Client: The target is a CAP domain-containing protein from Micrococcales: MGLAVAPLPDGRPMVVVVLGYRADDGAIPAASQGAEEALVLTNAERAAFGLPPLTVSADLNTAAQVQADHQASIGEMTHDGNGGFGERLGAVGYRTGAENVAVGQRSVAEVVQGWISSPGHHANIVNEDMTEMGFAVAFGSDGRAYYAQTFGTR

The starting minibinder is: MPEYEGGSEEDARRIAEEANRLFRRGEYDKIAEYLRGIRFRGVERISVKPYKQPDSIWYIAEDERGRPVVVVYLPFDPDKPIIVALLR

Modelled complex:
């Protein structure tokens, strides 16, 4: 059981994430919930490396959404498109950043764990120079989910 | 053979309930104290690092090897969810 959403007794919304169990028993959450789940899981890994938590940036979410939408529109996982990563990053006001992409995972937990297990993607997650992140998902006509995680420093 | 199968979600909900109660009262030091007192199977000692950000407070609880066992995310916006991640 990987994710549960329910209100607290006082009515405040709550999300519970439990790792070490298969996390593919739920639907992919809405983009706003997905970005916060990705943030929590990314920051947990960063803490294991002694790094401070990132904050979510609306601008980096926008950059991530542009890339997720591009991948979904062409049915291909890629770092290319819209002038390249540097152009996409610059369009939202960042000079320094990094990007992880993925396709096909059925949950945010699955995609973040996949990036953590991949040395190149993991290096972006634990990059000490990064202070902010964004995350997005888009669905292609092929029925697959396309993901982007964007990191930046202002 | 998962160690936390079936019981972990209820533990995370209990953590979220207590953290929220203390958070609403502004008792941030007590949240860290509460997390340090939780017993996890196979964990000898918990250390807790709070991180205050403009829109939220984070509590990252680690075992004796520095590995995170629970992360608590507390946004100041009451419409945003409290998130508790159990990592062990």
């Amino acid at each position: 059981m990987g994710l549960a959403v329910a209100p607290l007794p006082d009515g405040r919304p709550m999300v519970v994430v439990v790792l070490g169990y298969r996390a593919d028993d739920g639907a992919i959450p809405a983009a706003s919930q997905g970005a916060e789940e990705a943030l929590v899981l990314t920051n947990a890994e960063r803490a294991a490396f002694g790094l401070p938590p990132l904050t979510v940036s609306a601008d980096l979410n926008t950059a991530a959404q542009v890339q997720a939408d591009h991948q979904a529109s062409i049915g291909e996982m890629t770092h290319d498109g819209n002038g390249g990563f540097g152009e996409r990053l610059g369009a939202v006001g960042y000079r320094t950043g990094a990007e992880n992409v993925a396709v096909g995972q059925r949950s945010v937990a699955e995609v973040v764990q996949g990036w953590i297990s991949s040395p190149g993607h993991h290096a972006n997650i634990v990059n000490e120079d990064m202070t902010e992140m964004g995350f997005a998902v888009a669905f292609g006509s092929d029925g697959r989910a396309y993901y982007a995680q964007t990191f930046g420093t202002r | 053979m998962p160690e936390y199968e079936g019981g972990s979600e209820e533990d995370a909900r209990r953590i979220a309930e207590e953290a929220n109660r203390l958070f609403r009262r502004g008792e941030y030091d007590k949240i860290a104290e509460y997390l340090r007192g939780i017993r996890f199977r196979g964990v000898e000692r918990i250390s807790v690092k709070p991180y205050k950000q403009p829109d939220s407070i984070w509590y990252i609880a680690e075992d004796e090897r520095g590995r995170p066992v629970v992360v608590v995310y507390l946004p100041f916006d009451p419409d945003k969810p409290i998130i508790v991640a159990l990592l062990r």

Consultant: Every structure and binding outcome discussed here is a computational prediction, not a measurement.

Client: Does E62D disrupt the binder's association with the target?

Consultant: No, predicted association is about the same. E62, on the binder's second strand, only grazes target A47, and the shorter aspartate makes no lasting contact, so there seems little to lose. The starting sequence remains the working design.

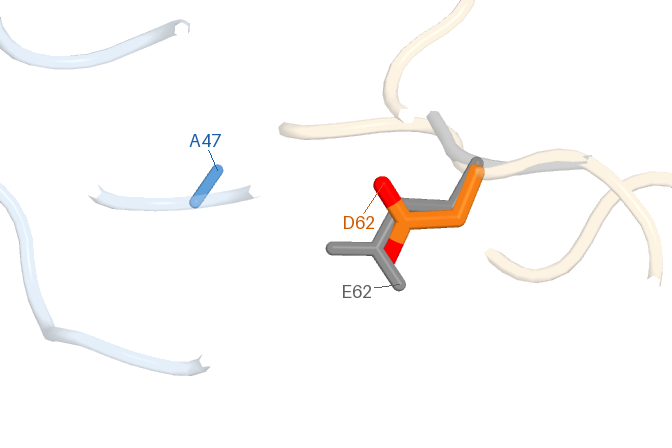
E62D near target A47, with the old side chain gray, the new one orange and target residues blue. Here and below, any dashes link polar atoms that lie close in one sampled model; the text counts only contacts that most of the models share.

Client: What consequence do S56A and K80R together have for binding?

Consultant: Predicted binding becomes stronger. Position 56, on the second strand, has no steady target contact either way. In a binder loop, R80 keeps lysine's backbone hydrogen bond to target R12 and adds a salt bridge to target E36. Arginine's reach may help, though neither mutation is tried alone. Both enter the working design.

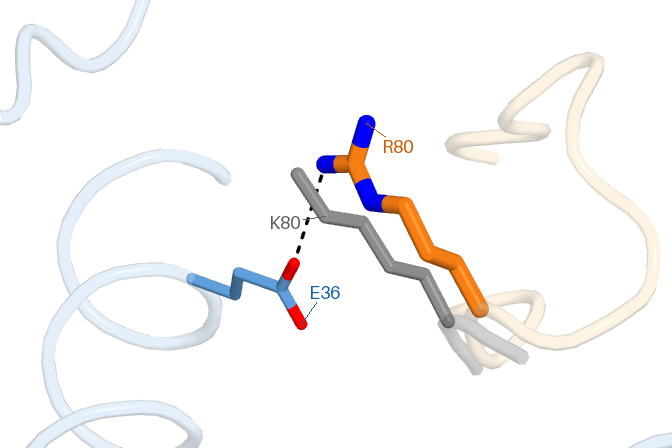
K80R with target E36.

Client: So if I introduce Y73D, does binding go down?

Consultant: Yes, predicted binding drops sharply, and the binder has no reliable placement. Y73, on its third strand, rests against target V40. A short, charged aspartate probably suits that nonpolar surface poorly, especially near the target's acidic E36. Tyrosine stays.

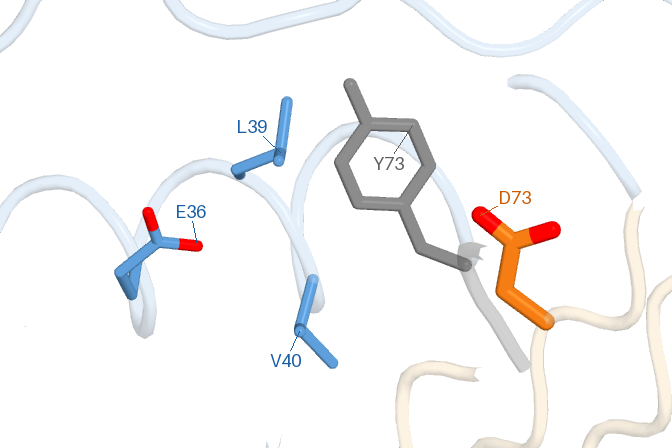
Y73D with target E36, L39 and V40.

Client: If the I83M variant were made, would it lose grip?

Consultant: Yes, its modelled grip would loosen. I83, on the fourth strand, nestles against target V15, E36 and V40. Methionine keeps these and reaches target E37, but binder V71 loses target V40. The stiffer, branched isoleucine may fit better, and it stays.

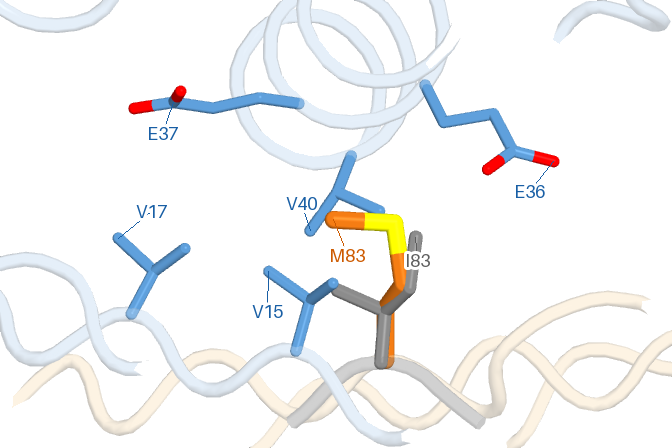
I83M with target V15, V17, E36, E37 and V40.

Client: Classify the effect of P50V on binding as increased, decreased or unchanged.

Consultant: Increased, in the prediction. Neither residue at this first-strand position holds onto the target, but neighboring binder K49 gains a hydrogen bond to the backbone of target A47. Valine suits strands better than proline, so the benefit may be indirect. P50V joins the working design.

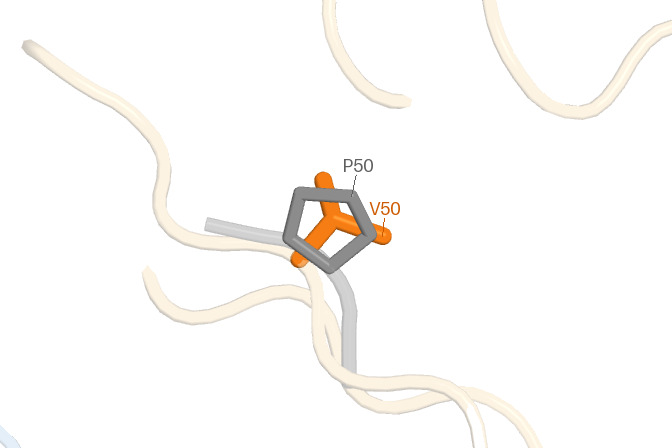
P50V, with no target residue close enough to be drawn.

Client: Suppose K49R were introduced. What would happen to binding?

Consultant: It is predicted to weaken. Arginine keeps the hydrogen bond to target A47's backbone and adds contact with that residue, while binder A85 loses target V17. The local contacts don't explain the decline. Lysine stays.

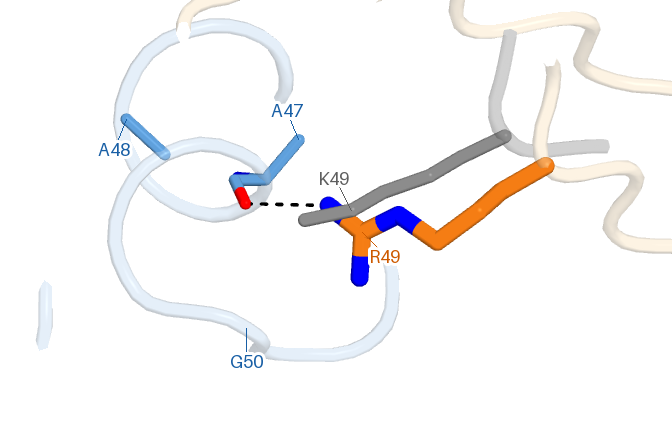
K49R with target A47, A48 and G50.

Client: Does P81E disrupt association?

Consultant: Yes, modelled association is weaker. P81, in the loop before the fourth strand, lies against target P13, M14 and V15. Glutamate loses M14 and brings negative charge near target E36, so repulsion and poorer packing may both contribute. Proline is kept.

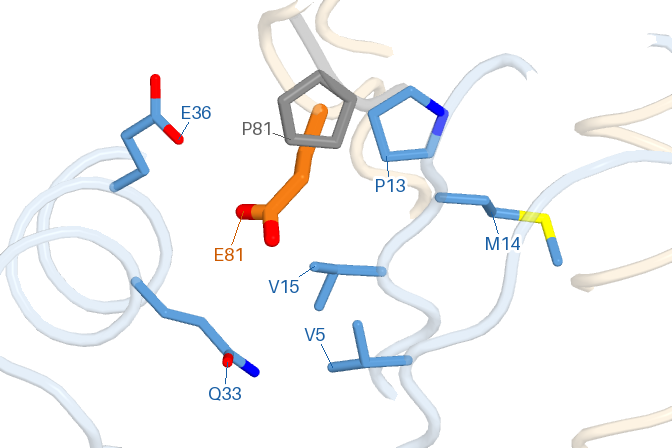
P81E with target P13, M14, V15 and E36.

Client: What consequence do G7A, P68L, D79Y and L86M together have?

Consultant: Predicted binding becomes far weaker, with no dependable arrangement of the complex. In the working design's loops, G7 skims target V18 and L19, P68 meets target A44 and A48, and D79 brushes target P13. L86, on the fourth strand, pairs backbones with target V17 and L19. No single mutation can be blamed, and none is kept.

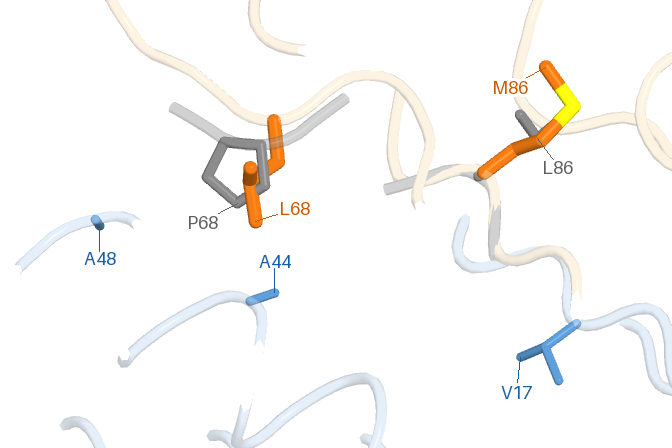
L86M and P68L with target V17, A44 and A48.

Client: So if I introduce Q53Y and L86F, does binding go down?

Consultant: No, it holds roughly steady in the prediction. On the first strand, Q53 only skirts target P53, L54 and T55, whereas tyrosine leans on P53 and T55 and hydrogen-bonds to P53's backbone. F86 preserves the backbone pairing. However, binder K49 and I60 lose target A47, perhaps offsetting the gains. The working design stands.

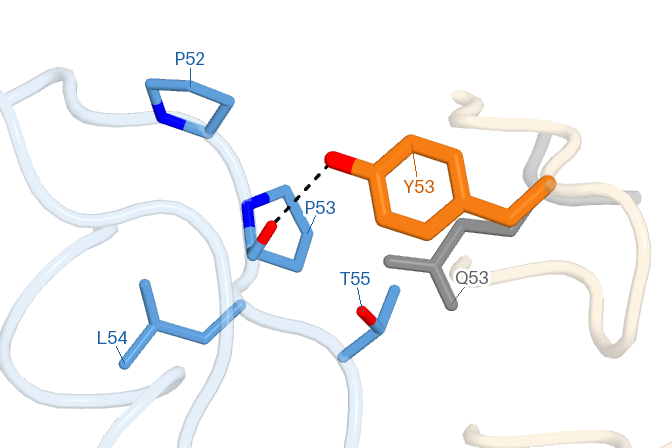
Q53Y with target P52, P53, L54 and T55.

Client: Would the I82D variant lose grip?

Consultant: Yes, its predicted grip would loosen greatly. I82, on the fourth strand, touches target R12 and makes backbone hydrogen bonds with target P13 and V15. With aspartate, the binder sits differently and these contacts vanish. Aspartate favors strands poorly and may undermine the pairing. Isoleucine stays.

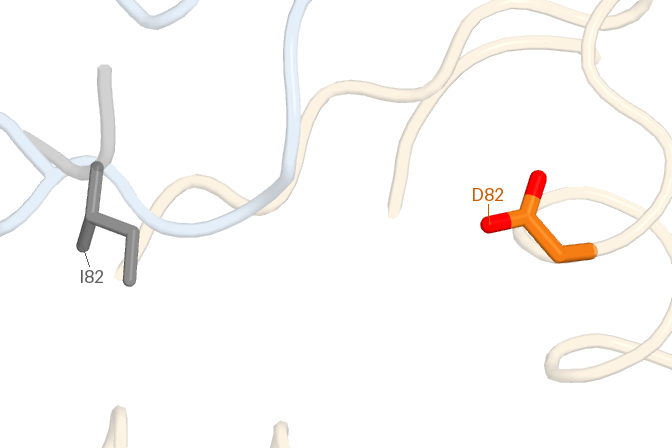
I82D, with the old binder laid onto the new pose and no target residue close enough to be drawn.

Client: Is binding increased, decreased or unchanged with K49E?

Consultant: Decreased, as modelled. Glutamate cannot donate lysine's hydrogen bond to target A47's backbone. Yet arginine keeps that bond and also fares worse, so it cannot be the whole explanation. Both variants lose binder A85's contact with target V17, possibly reflecting a shifted fit. K49 remains.

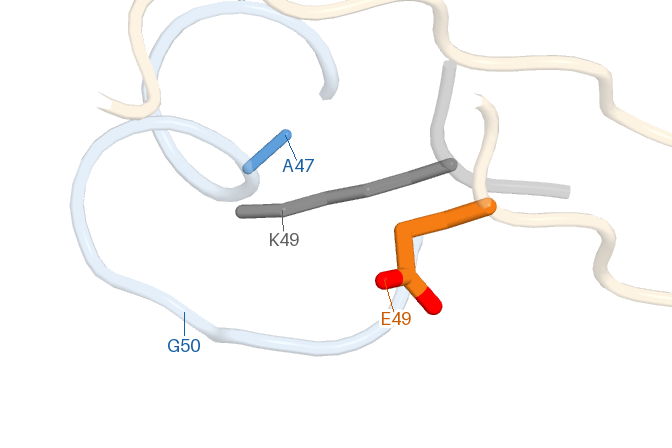
K49E with target A47 and G50.

Client: Suppose E62F were introduced. What would happen?

Consultant: Binding is predicted to improve. Glutamate only grazes target A47 and A48, while phenylalanine settles against A47. A large nonpolar ring plausibly covers this alanine surface as neither acidic residue can. E62F enters the working design.

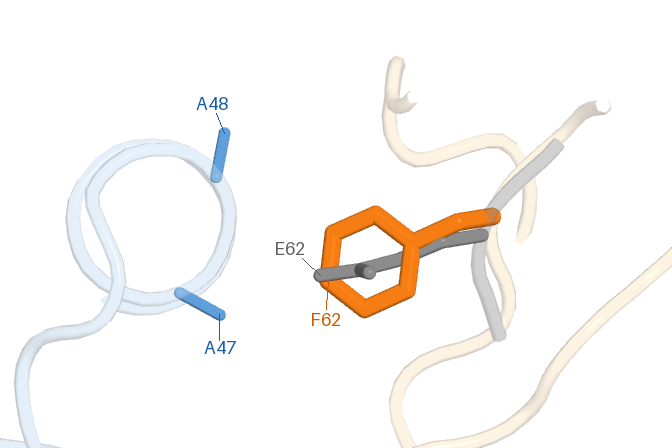
E62F with target A47 and A48.

Client: Does Y73L disrupt association?

Consultant: Yes, computed association is weaker. Tyrosine now spans target L39 and V40, whereas leucine hardly reaches V40. Taken with aspartate's result, this suggests the position needs size as well as nonpolar surface. Y73 is retained.

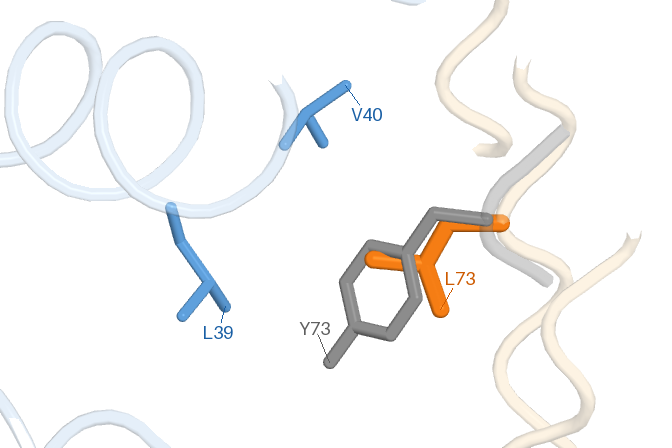
Y73L with target L39 and V40.

Client: What consequence do E3V, E17I, I57L and W58M together have?

Consultant: Predicted binding becomes stronger. Loop position 3 and second-strand position 57 have no steady target contact before or after. On the first helix, I17 keeps target P9 but loses L8. On the second strand, M58 keeps target N43 and P53 but gives up L39 and V40. Meanwhile, binder E9 gains target L3 and V5, and binder R13 hydrogen-bonds to target A6's backbone. The helix may be better seated, but no one mutation can be credited. All four join the working design.

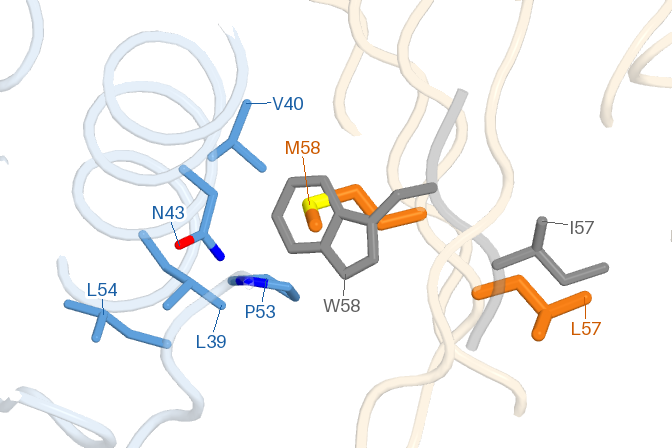
W58M and I57L with target L39, V40, N43, P53 and L54.

Client: So if I introduce I17L and A85S, does binding go down?

Consultant: Yes, predicted binding drops steeply. Binder L17 adds target L8 to its contact with P9. On the fourth strand, A85 sits against target V17, but serine only brushes target V17, V40 and L41. A hydroxyl in those nonpolar surroundings may be costly, although the mutations aren't separated and the helix's contacts also shift. Neither is kept.

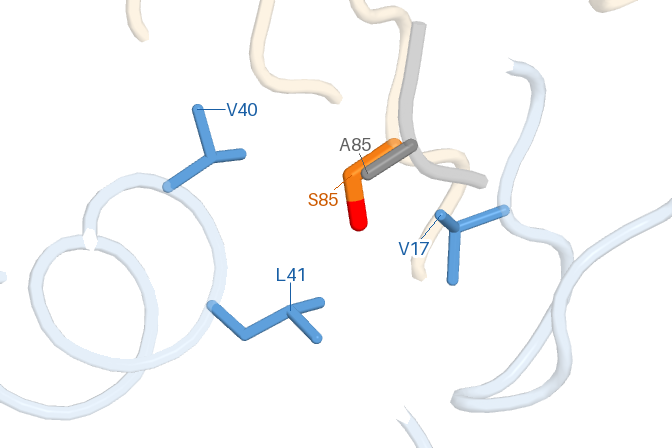
A85S with target V17, V40 and L41.

Client: Would the P68I variant lose grip?

Consultant: Yes, its modelled grip would loosen drastically, leaving its placement uncertain. Proline fits against A44 and A48 on the target's helix. Isoleucine may crowd that spot or change the loop's shape, which is consistent with the poor result of the variant containing P68L. Proline stays.

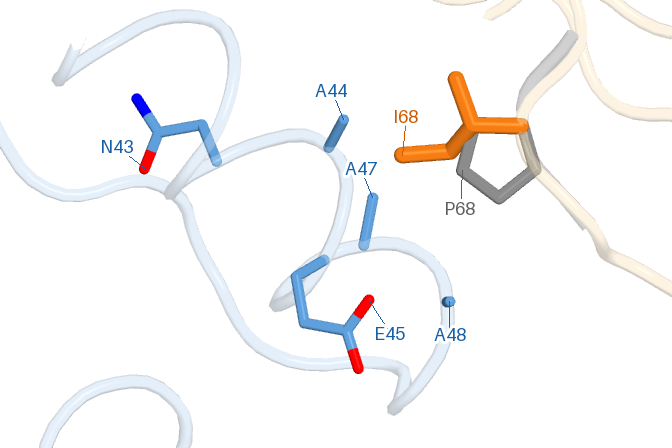
P68I laid onto the earlier design's pose, with target N43, A44, E45, A47 and A48.

Client: Which design is best overall?

Consultant: The one carrying E3V, E17I, P50V, S56A, I57L, W58M, E62F and K80R. Its predicted binding is far better than the starting design's, and its interface is modelled with confidence: MPVYEGGSEEDARRIAIEANRLFRRGEYDKIAEYLRGIRFRGVERISVKVYKQPDALMYIAFDERGRPVVVVYLPFDPDRPIIVALLR

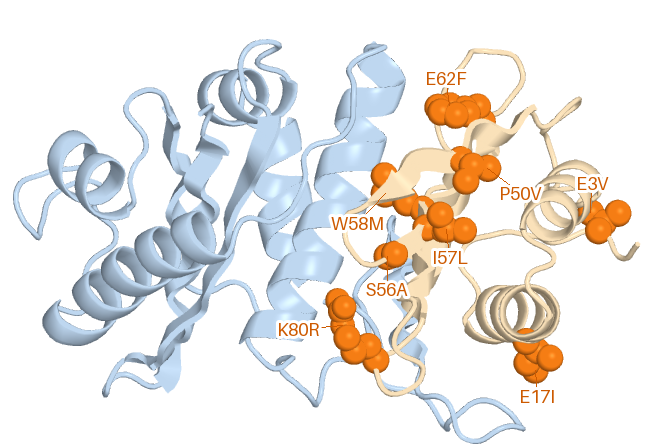
The final complex, with the target pale blue, the binder pale orange and side chains that differ from the start as orange spheres.

Client: What does this target want from a binder?

Consultant: The predictions favor a strand that pairs with the target's backbone from P13 to L19, through binder I82, V84 and L86. Between these, they favor branched I83 and probably a small nonpolar residue like A85.

Along the target's helix, they favor aromatic Y73 over L39 and V40, aromatic F62 against A47, and compact P68 against A44 and A48. Near target E36, binder R80 supplies a complementary charge, and proline is preferred beside it at 81. The binder's first helix covers the target's N-terminal stretch, with N20 and R24 making polar contacts to target D10. Valine at binder position 50 and lysine at 49 are also favored.

The predictions argue against acidic residues at binder positions 49, 73, 81 and 82, as well as arginine at 49, leucine at 73, methionine at 83 and bulkier branched residues at 68. Added contacts alone do not guarantee better predicted binding.